Target, the transposon-transfer assisting protein from Bacteria (possibly one domain of it): MMNFTQDERNMMMLYSPGTRSGLCEALTLMKEQLSEDESELFALADSVLRKVSAMDDAAFEKLNLYPD
Starting design, a minibinder and the first parent: NNSLSPAGIKNDRLRVIRIAGNFLMRKAELRKEIKKTKSEKEKERIKEELLRELGKAEKELKKFKSVKPFLEEVIEVPEERVERFMQ

Predicted complex (target, then binder):
Amino acid sequence: MMNFTQDERNMMMLYSPGTRSGLCEALTLMKEQLSEDESELFALADSVLRKVSAMDDAAFEKLNLYPD
Amino acid sequence: NNSLSPAGIKNDRLRVIRIAGNFLMRKAELRKEIKKTKSEKEKERIKEELLRELGKAEKELKKFKSVKPFLEEVIEVPEERVERFMQ
Repeated sequence: MMNFTQDERNMMMLYSPGTRSGLCEALTLMKEQLSEDESELFALADSVLRKVSAMDDAAFEKLNLYPD
Repeated sequence: NNSLSPAGIKNDRLRVIRIAGNFLMRKAELRKEIKKTKSEKEKERIKEELLRELGKAEKELKKFKSVKPFLEEVIEVPEERVERFMQ
């Protein structure tokens, strides 16, 4: 059972291209561009990456984060 | 971080993620409801509700100047994701 917060789900819906690896890549790139004063966003992205990395691709696809 | 930063828009990234993401989730819920509904009258009511929800999100996002460039440039969401949001 995956426990994503609402903020985490929102981040995934905006950044995910539909694949687990693509989402991980997008969030990693975004984290690298964050300023030091964006620690809340950094922590949010870290949390999503940790949870998404812990699942396999089949489980990720069942999340169905895309509308349509 | 400064509240007076010329890039105050960057400090709003989390807020924009919340606004845009909440709208996308609501949009998906309403589209699912449309698919379940057999009545054309009820489908039109739900479509009207979707238009109102989009308007609310656009109103909130206009506080950050222009929605499309803001999403692409400030919170660095890929262009194809922005296009889906704006549909």

No laboratory affinity measurement stands behind anything below; the structures and the binding outcomes alike are computed predictions.

### Met25Gln with Arg81Tyr

By the model's reckoning, the Met25Gln, Arg81Tyr mutant is a weaker binder than the parent. In the parent, Met25 on the binder's helix 1 lies against the target's Gln6 and Met13. Arg81, on helix 3, rests on Leu14 and Tyr66 and hydrogen-bonds through its side chain to the backbone of Ser16. The mutant's placement is uncertain, so its new contacts can't be read. A likely factor is that glutamine is more polar than methionine and suits Met13 less well. The parent is kept.

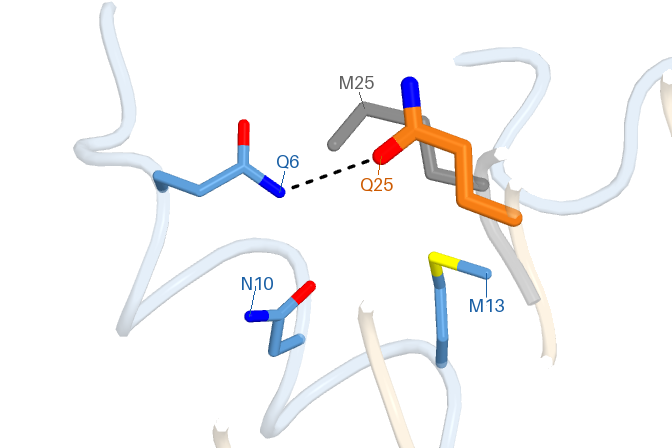
Met25Gln near the target's Gln6, Asn10 and Met13, with the old side chain in gray, the new one in orange and the target's residues in blue. Only one of the repeated predictions is pictured each time, with dashes for its possible hydrogen bonds; the text goes by what most predictions agree on, which may be fewer bonds.

### Arg13Tyr with Ile17Tyr

Binder with Arg13Tyr and Ile17Tyr: predicted to be a weaker hit than the parent. Both positions are on helix 1. Arg13 forms a salt bridge with the target's Glu38 and covers Leu41, while Ile17 sits among Asn10, Met11 and Leu14. The model doesn't settle on a pose for the mutant. Tyrosine carries no positive charge, so the pairing with Glu38 is probably lost, though the two replacements can't be separated. The parent carries on unchanged.

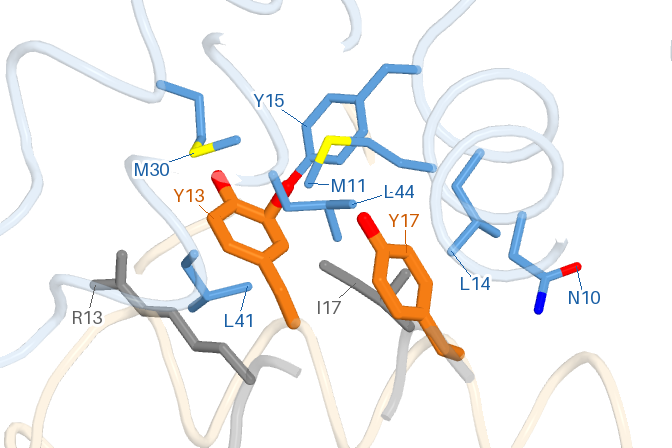
Ile17Tyr and Arg13Tyr, with target residues including Asn10, Met11, Leu14 and Leu41.

### Arg13Gln with Ile75Val and Glu76Ile

For the Arg13Gln, Ile75Val, Glu76Ile mutant, we'd expect binding to be weaker than the parent's. Arg13 is again the residue paired with Glu38. On helix 3, Ile75 hydrogen-bonds to the target's Tyr15 through its own backbone, and Glu76 leans on Gln33. The mutant's pose is too unsure to show what replaces these contacts. Glutamine is neutral, so a lost charge pair is a reasonable guess, but the helix 3 replacements may matter as much. The parent stays.

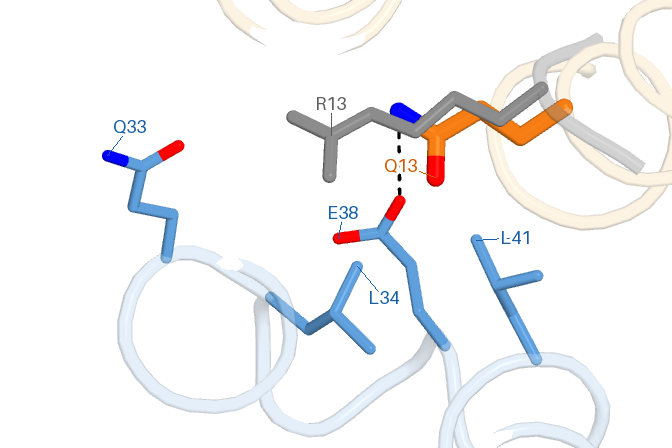
Arg13Gln beside the target's Gln33, Leu34, Glu38 and Leu41.

### Asp12Asn with Arg31Lys and Pro78Ile

On the matter of Asp12Asn, Arg31Lys and Pro78Ile, predicted binding improves, and by a wide margin. Residue 12, on helix 1, has no steady contact before or after. Arg31, further along that helix, has a salt bridge with the target's Asp68; Lys31 keeps only packing against it. Pro78 on helix 3 grazes Leu14 and Tyr15, and Ile78 holds neither steadily. The binder also shifts: Met25 now reaches Asn10, Val74 rests on Leu14, and Arg81 bonds to Leu14's backbone, while Arg18 packs less on Asp7 and Asn22 loses its hydrogen bond to Asn10. The gain may come from this resettling, but no single replacement can be credited. All three are carried forward in the new parent.

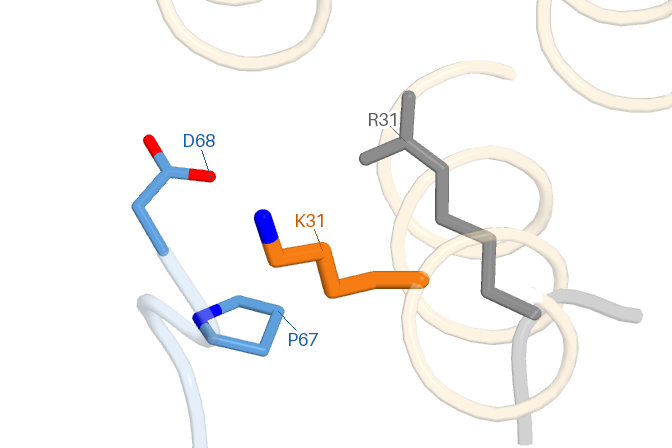
Arg31Lys beside the target's Pro67 and Asp68.

### Gly21Phe with Arg81Ile

Model says Gly21Phe with Arg81Ile weakens the interface with the target, and severely. Gly21, on helix 1, lies close to the target's Asn10 and Met13 with only slight contact. Arg81 hydrogen-bonds to the backbone of Met13 and Leu14. No reliable pose emerges for the mutant. Phenylalanine is far bulkier than glycine and may not fit so close to the target, while isoleucine's side chain cannot make Arg81's hydrogen bonds. The parent is retained.

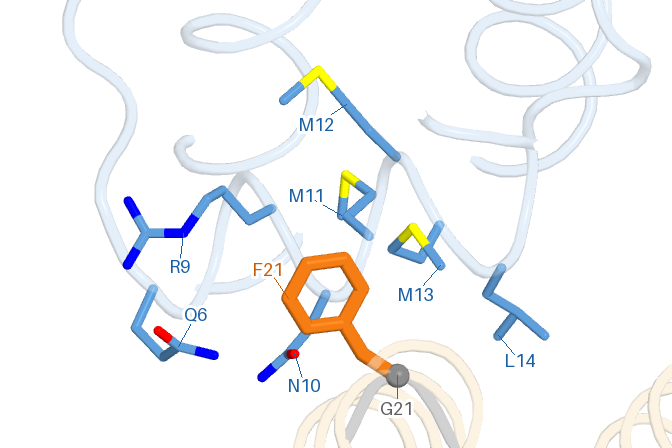
Gly21Phe laid onto the earlier design's pose, near target residues including Asn10 and Met13.

### Ile17Leu with Phe70Tyr and Arg84Met

By the model's reckoning, the Ile17Leu, Phe70Tyr, Arg84Met mutant is a far weaker binder than the parent. Leu17 keeps the target's Asn10, Met11 and Leu14 but gives up Leu41. On helix 3, Phe70 only brushes Tyr15, whereas Tyr70 packs on it and adds a hydrogen bond. Residue 84 goes from no steady contact to a light touch on Asp68, and Arg81 loses its bond to Leu14's backbone. These modest changes don't explain so large a drop. The parent stands.

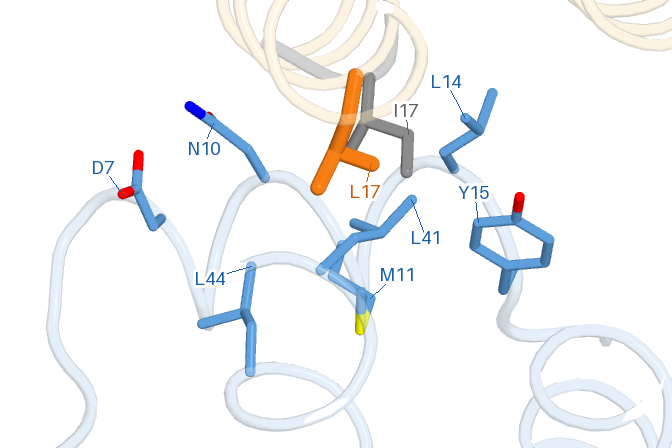
Ile17Leu among target residues including Asn10, Met11, Leu14 and Leu41.

### Asn22Asp with Leu24Phe and Val77Leu

Binder with Asn22Asp, Leu24Phe and Val77Leu: predicted to be a far weaker hit than the parent. Asn22 on helix 1 lightly touches the target's Gln6 and Asn10. Leu24 packs on Met13 and Leu14, and Val77 on helix 3 also meets Leu14. The mutant's pose is not dependable. Both nonpolar replacements are larger than the originals, so crowding around Leu14 is possible, but nothing here isolates it from the new charge at 22. The parent is unchanged.

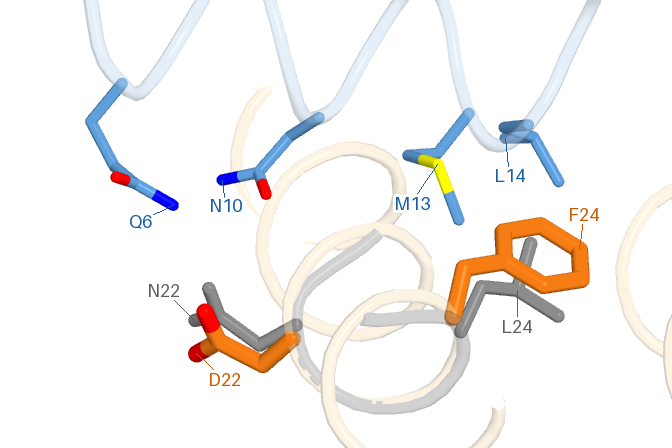
Leu24Phe and Asn22Asp laid onto the earlier design's pose, near the target's Gln6, Asn10, Met13 and Leu14.

### Asn22Ser with Lys35Thr and Phe70Arg

For the Asn22Ser, Lys35Thr, Phe70Arg mutant, we'd expect binding to be far weaker than the parent's. Ser22 loses Asn22's light contact with the target's Gln6 and Asn10, and Thr35 loses Lys35's slight touch on Pro67. Arg70 leaves Tyr15 and packs on Glu40 in a different overall pose. The opposite charges of Arg70 and Glu40 may favor that new arrangement, at the old one's expense. The parent remains.

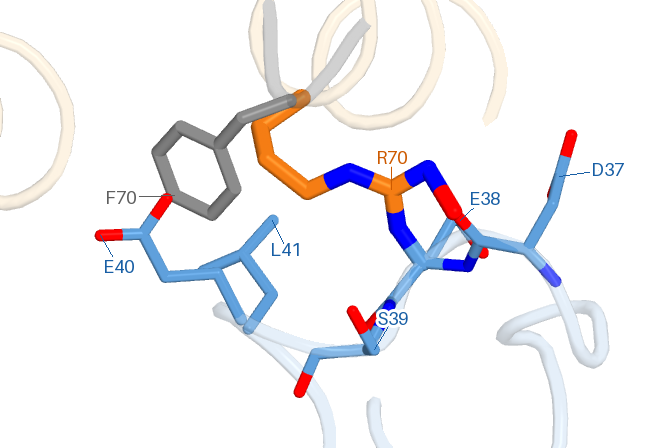
Phe70Arg with the old binder laid onto the new pose, near target residues including Glu38, Glu40 and Leu41.

### Leu14Glu with Arg18Lys

On the matter of Leu14Glu and Arg18Lys, predicted binding suffers. Leu14 on helix 1 makes slight contact with the target's Leu44; Glu14 instead brings a negative charge near Glu40. One turn along, Arg18's salt bridge with Asp7 gives way to a weak touch by Lys18 on Asp7 and Asn10, and Ile17 no longer packs on Asn10. Repulsion between Glu14 and Glu40 is a likely contributor. Neither replacement is kept.

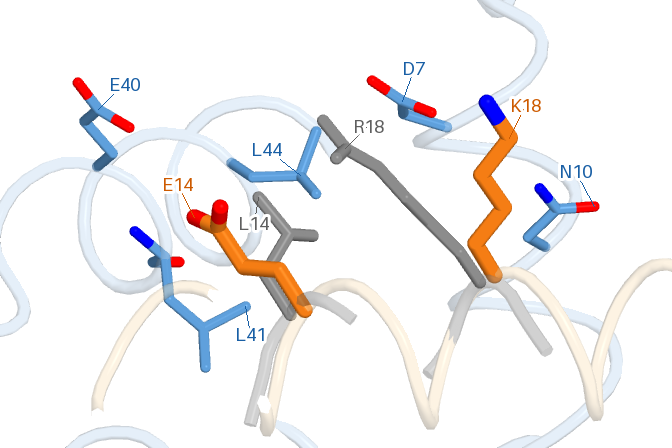
Leu14Glu and Arg18Lys near the target's Asp7, Asn10, Glu40, Leu41 and Leu44.

### Leu24Met with Met25Lys and Val77Ile

Model says Leu24Met, Met25Lys and Val77Ile weaken the interface with the target by a large margin. Met24 still covers the target's Met13 but loses Leu14. Met25 packs on Arg9, Asn10 and Met13, and Lys25 keeps only a trace of Met13. Ile77 holds Leu14 and adds Tyr15. A positive charge is probably a poor fit beside Met13 and the like-charged Arg9, although the three replacements came together. The parent holds.

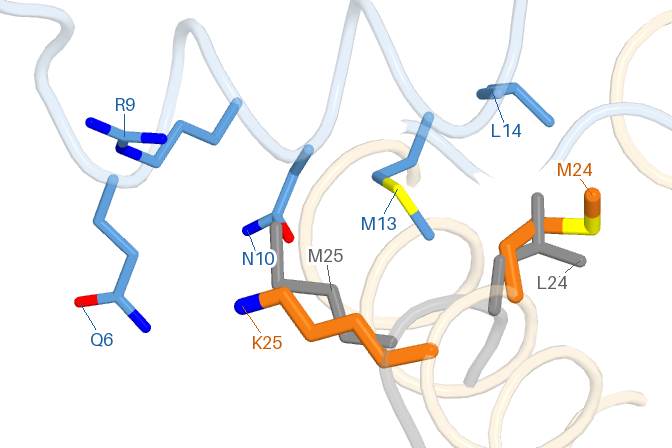
Met25Lys and Leu24Met near the target's Gln6, Arg9, Asn10, Met13 and Leu14.

### Ala20Ile with Ala28Val

By the model's reckoning, the Ala20Ile, Ala28Val mutant is a weaker binder than the parent. Ile20 still packs on the target's Leu14, as Ala20 does, but Leu24 loses that residue. Further along helix 1, Ala28 sits firmly on Pro67, whereas Val28 only skims Met13, Asn64 and Tyr66. The added bulk may disturb a close fit. The parent keeps both alanines.

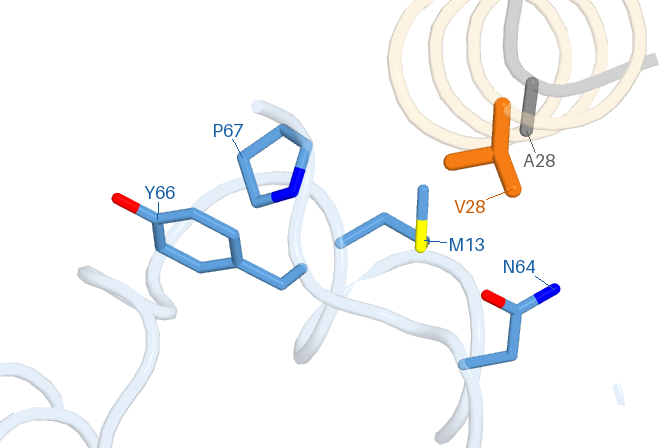
Ala28Val near the target's Met13, Asn64, Tyr66 and Pro67.

### Arg13Lys with Lys27Trp

Binder with Arg13Lys and Lys27Trp: predicted to be a stronger hit than the parent. Lys13 preserves Arg13's salt bridge with the target's Glu38 and its packing on Leu41. Lys27, on helix 1, has no steady contact, while Trp27 lies on Tyr66 and Pro67. Lys31 also gains Pro67, though Ala20 loses Leu14 and Arg81 its bond to Leu14's backbone. The broad aromatic surface of Trp27 plausibly helps, but the two replacements were not tested apart. Both go into the new parent.

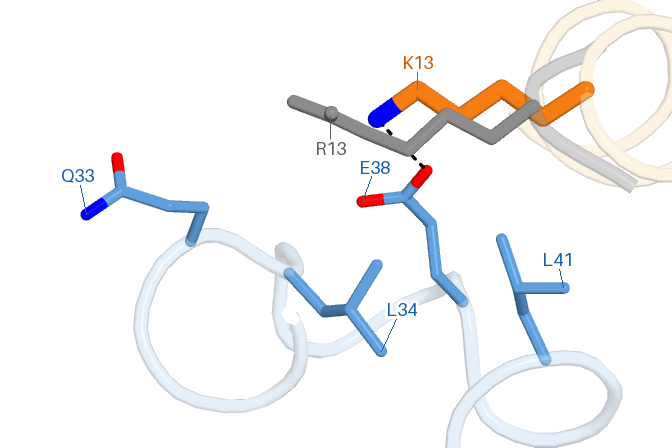
Arg13Lys beside the target's Gln33, Leu34, Glu38 and Leu41.

### Lys10Tyr with Lys13Phe

For the Lys10Tyr, Lys13Phe mutant, we'd expect binding to be far weaker than the parent's. Lys10, near the start of helix 1, makes no steady contact; Lys13 has the salt bridge with the target's Glu38 and covers Leu41. The mutant's pose can't be trusted in detail. Phenylalanine could still meet Leu41 but cannot pair with Glu38's charge, which may be part of the loss. The parent is kept.

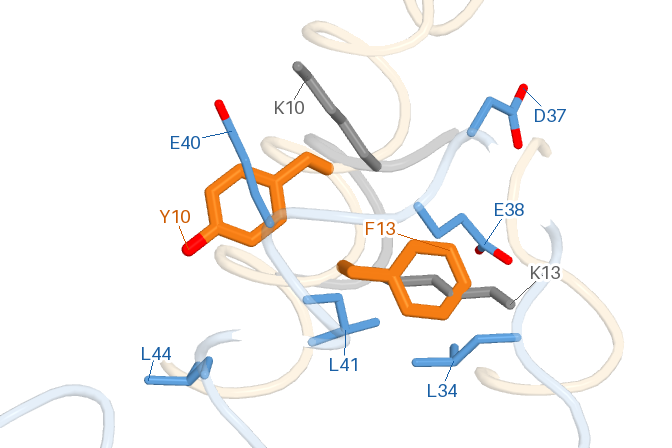
Lys13Phe and Lys10Tyr near target residues including Glu38, Glu40 and Leu41.

### Met25Tyr with Arg84Met

On the matter of Met25Tyr and Arg84Met, predicted binding is essentially unaffected. Tyr25 touches the target's Met13 only lightly, giving up Met25's packing on Arg9, Asn10 and Met13. On helix 3, Arg84's hydrogen bond to Tyr66 becomes packing by Met84. Lys31 gains a hydrogen bond to Asp68's backbone as Lys35 loses one. These exchanges may roughly balance. With no clear gain, the parent stays.

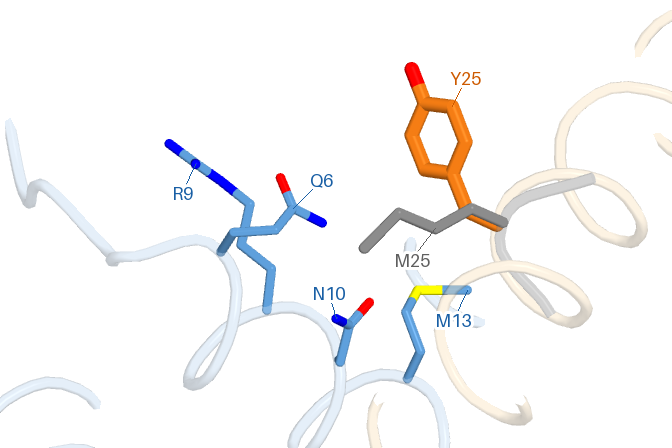
Met25Tyr near the target's Gln6, Arg9, Asn10 and Met13.

### Pro6Tyr with Arg18Leu

Model says Pro6Tyr with Arg18Leu weakens the interface with the target, and heavily. Tyr6 finds only a slight touch on the target's Asn10, where Pro6 has no steady contact. Leu18 packs on Asp7 and hydrogen-bonds to Asn10 through its own backbone, but Arg18's salt bridge is gone. Ile17 trades Asn10 for Tyr15, and Ala20 gains Leu14. Losing the positive charge facing Asp7 probably outweighs these gains. The parent is untouched.

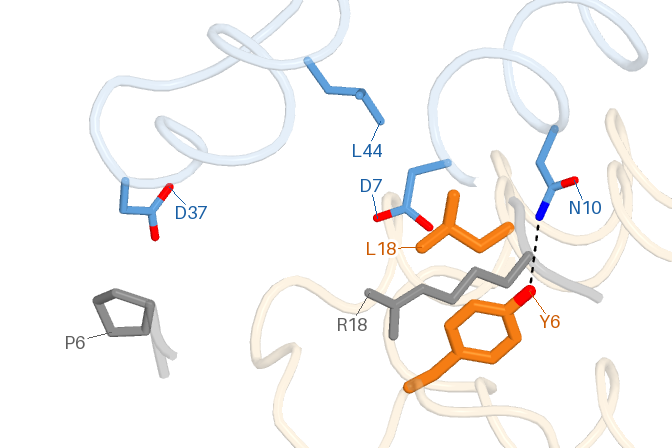
Arg18Leu and Pro6Tyr near the target's Asp7, Asn10, Asp37 and Leu44.

### Pro6Ala with Lys31Pro and Lys35Arg

By the model's reckoning, the Pro6Ala, Lys31Pro, Lys35Arg mutant is a weaker binder than the parent. Residue 6 has no steady contact either way. Lys31 hydrogen-bonds to the backbone of the target's Pro67 and packs on Pro67 and Asp68; Pro31 keeps only Asp68. Arg35 loses Lys35's packing and backbone hydrogen bond at Asp68, while Arg84 gains packing on Tyr66. Proline generally disrupts the middle of a helix, which may explain part of the loss. The parent stays in place.

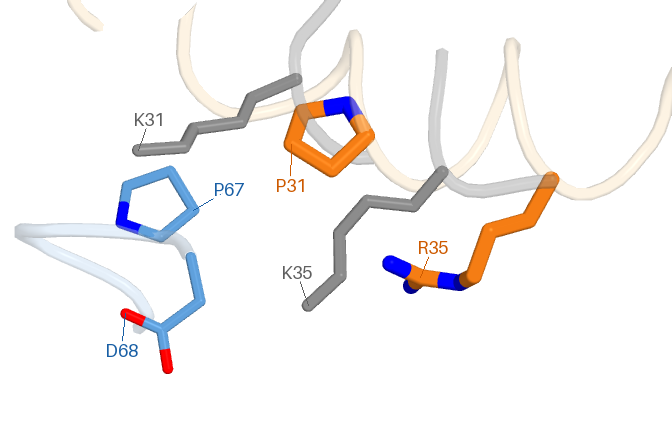
Lys31Pro and Lys35Arg beside the target's Pro67 and Asp68.

### The design that stands

The overall best is the mutant that brought in Arg13Lys and Lys27Trp, on top of Asp12Asn, Arg31Lys and Pro78Ile. It is predicted to bind far more strongly than the starting design.

Best design: NNSLSPAGIKNNKLRVIRIAGNFLMRWAELKKEIKKTKSEKEKERIKEELLRELGKAEKELKKFKSVKPFLEEVIEVIEERVERFMQ

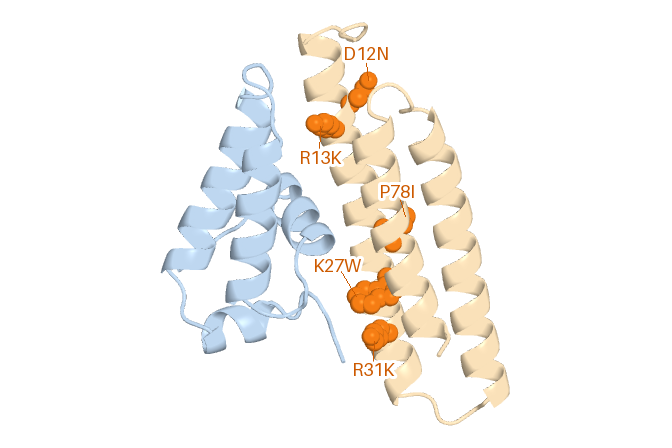
The whole final complex, target in pale blue and binder in pale orange, with the side chains that differ from the start as orange spheres.

### What this target wants from a binder

The predictions favor a helix 1 that carries most of the interface, with helix 3 supporting it. Position 13 wants a positive charge for the target's Glu38: arginine and lysine both serve, while tyrosine, glutamine and phenylalanine appear only in weaker mutants. Position 18 favors arginine, facing Asp7. Between them, Leu14 and Ile17 suit the nonpolar ground around Met11 and Leu41, and an acid at 14 risks repulsion from Glu40.

Leu24, with Val74 and Val77 from helix 3, covers Leu14; every swap tried at 24 or 77 came in a weaker mutant. Position 25 accepts methionine or, apparently, tyrosine, but glutamine and lysine fared poorly in company. Small residues look safest at 20, 21 and 28.

Toward the far end of helix 1, a broad aromatic at 27 suits Tyr66 and Pro67, and lysines at 31 and 35 suit Pro67 and Asp68. Arg81 is worth keeping for its hydrogen bonds to the target's backbone. Avoid proline within helix 1 at 31, and treat 22 and 70 cautiously: their replacements accompany large predicted losses that the contacts don't fully explain. Since replacements were always made together, these are leanings to test singly, not settled rules.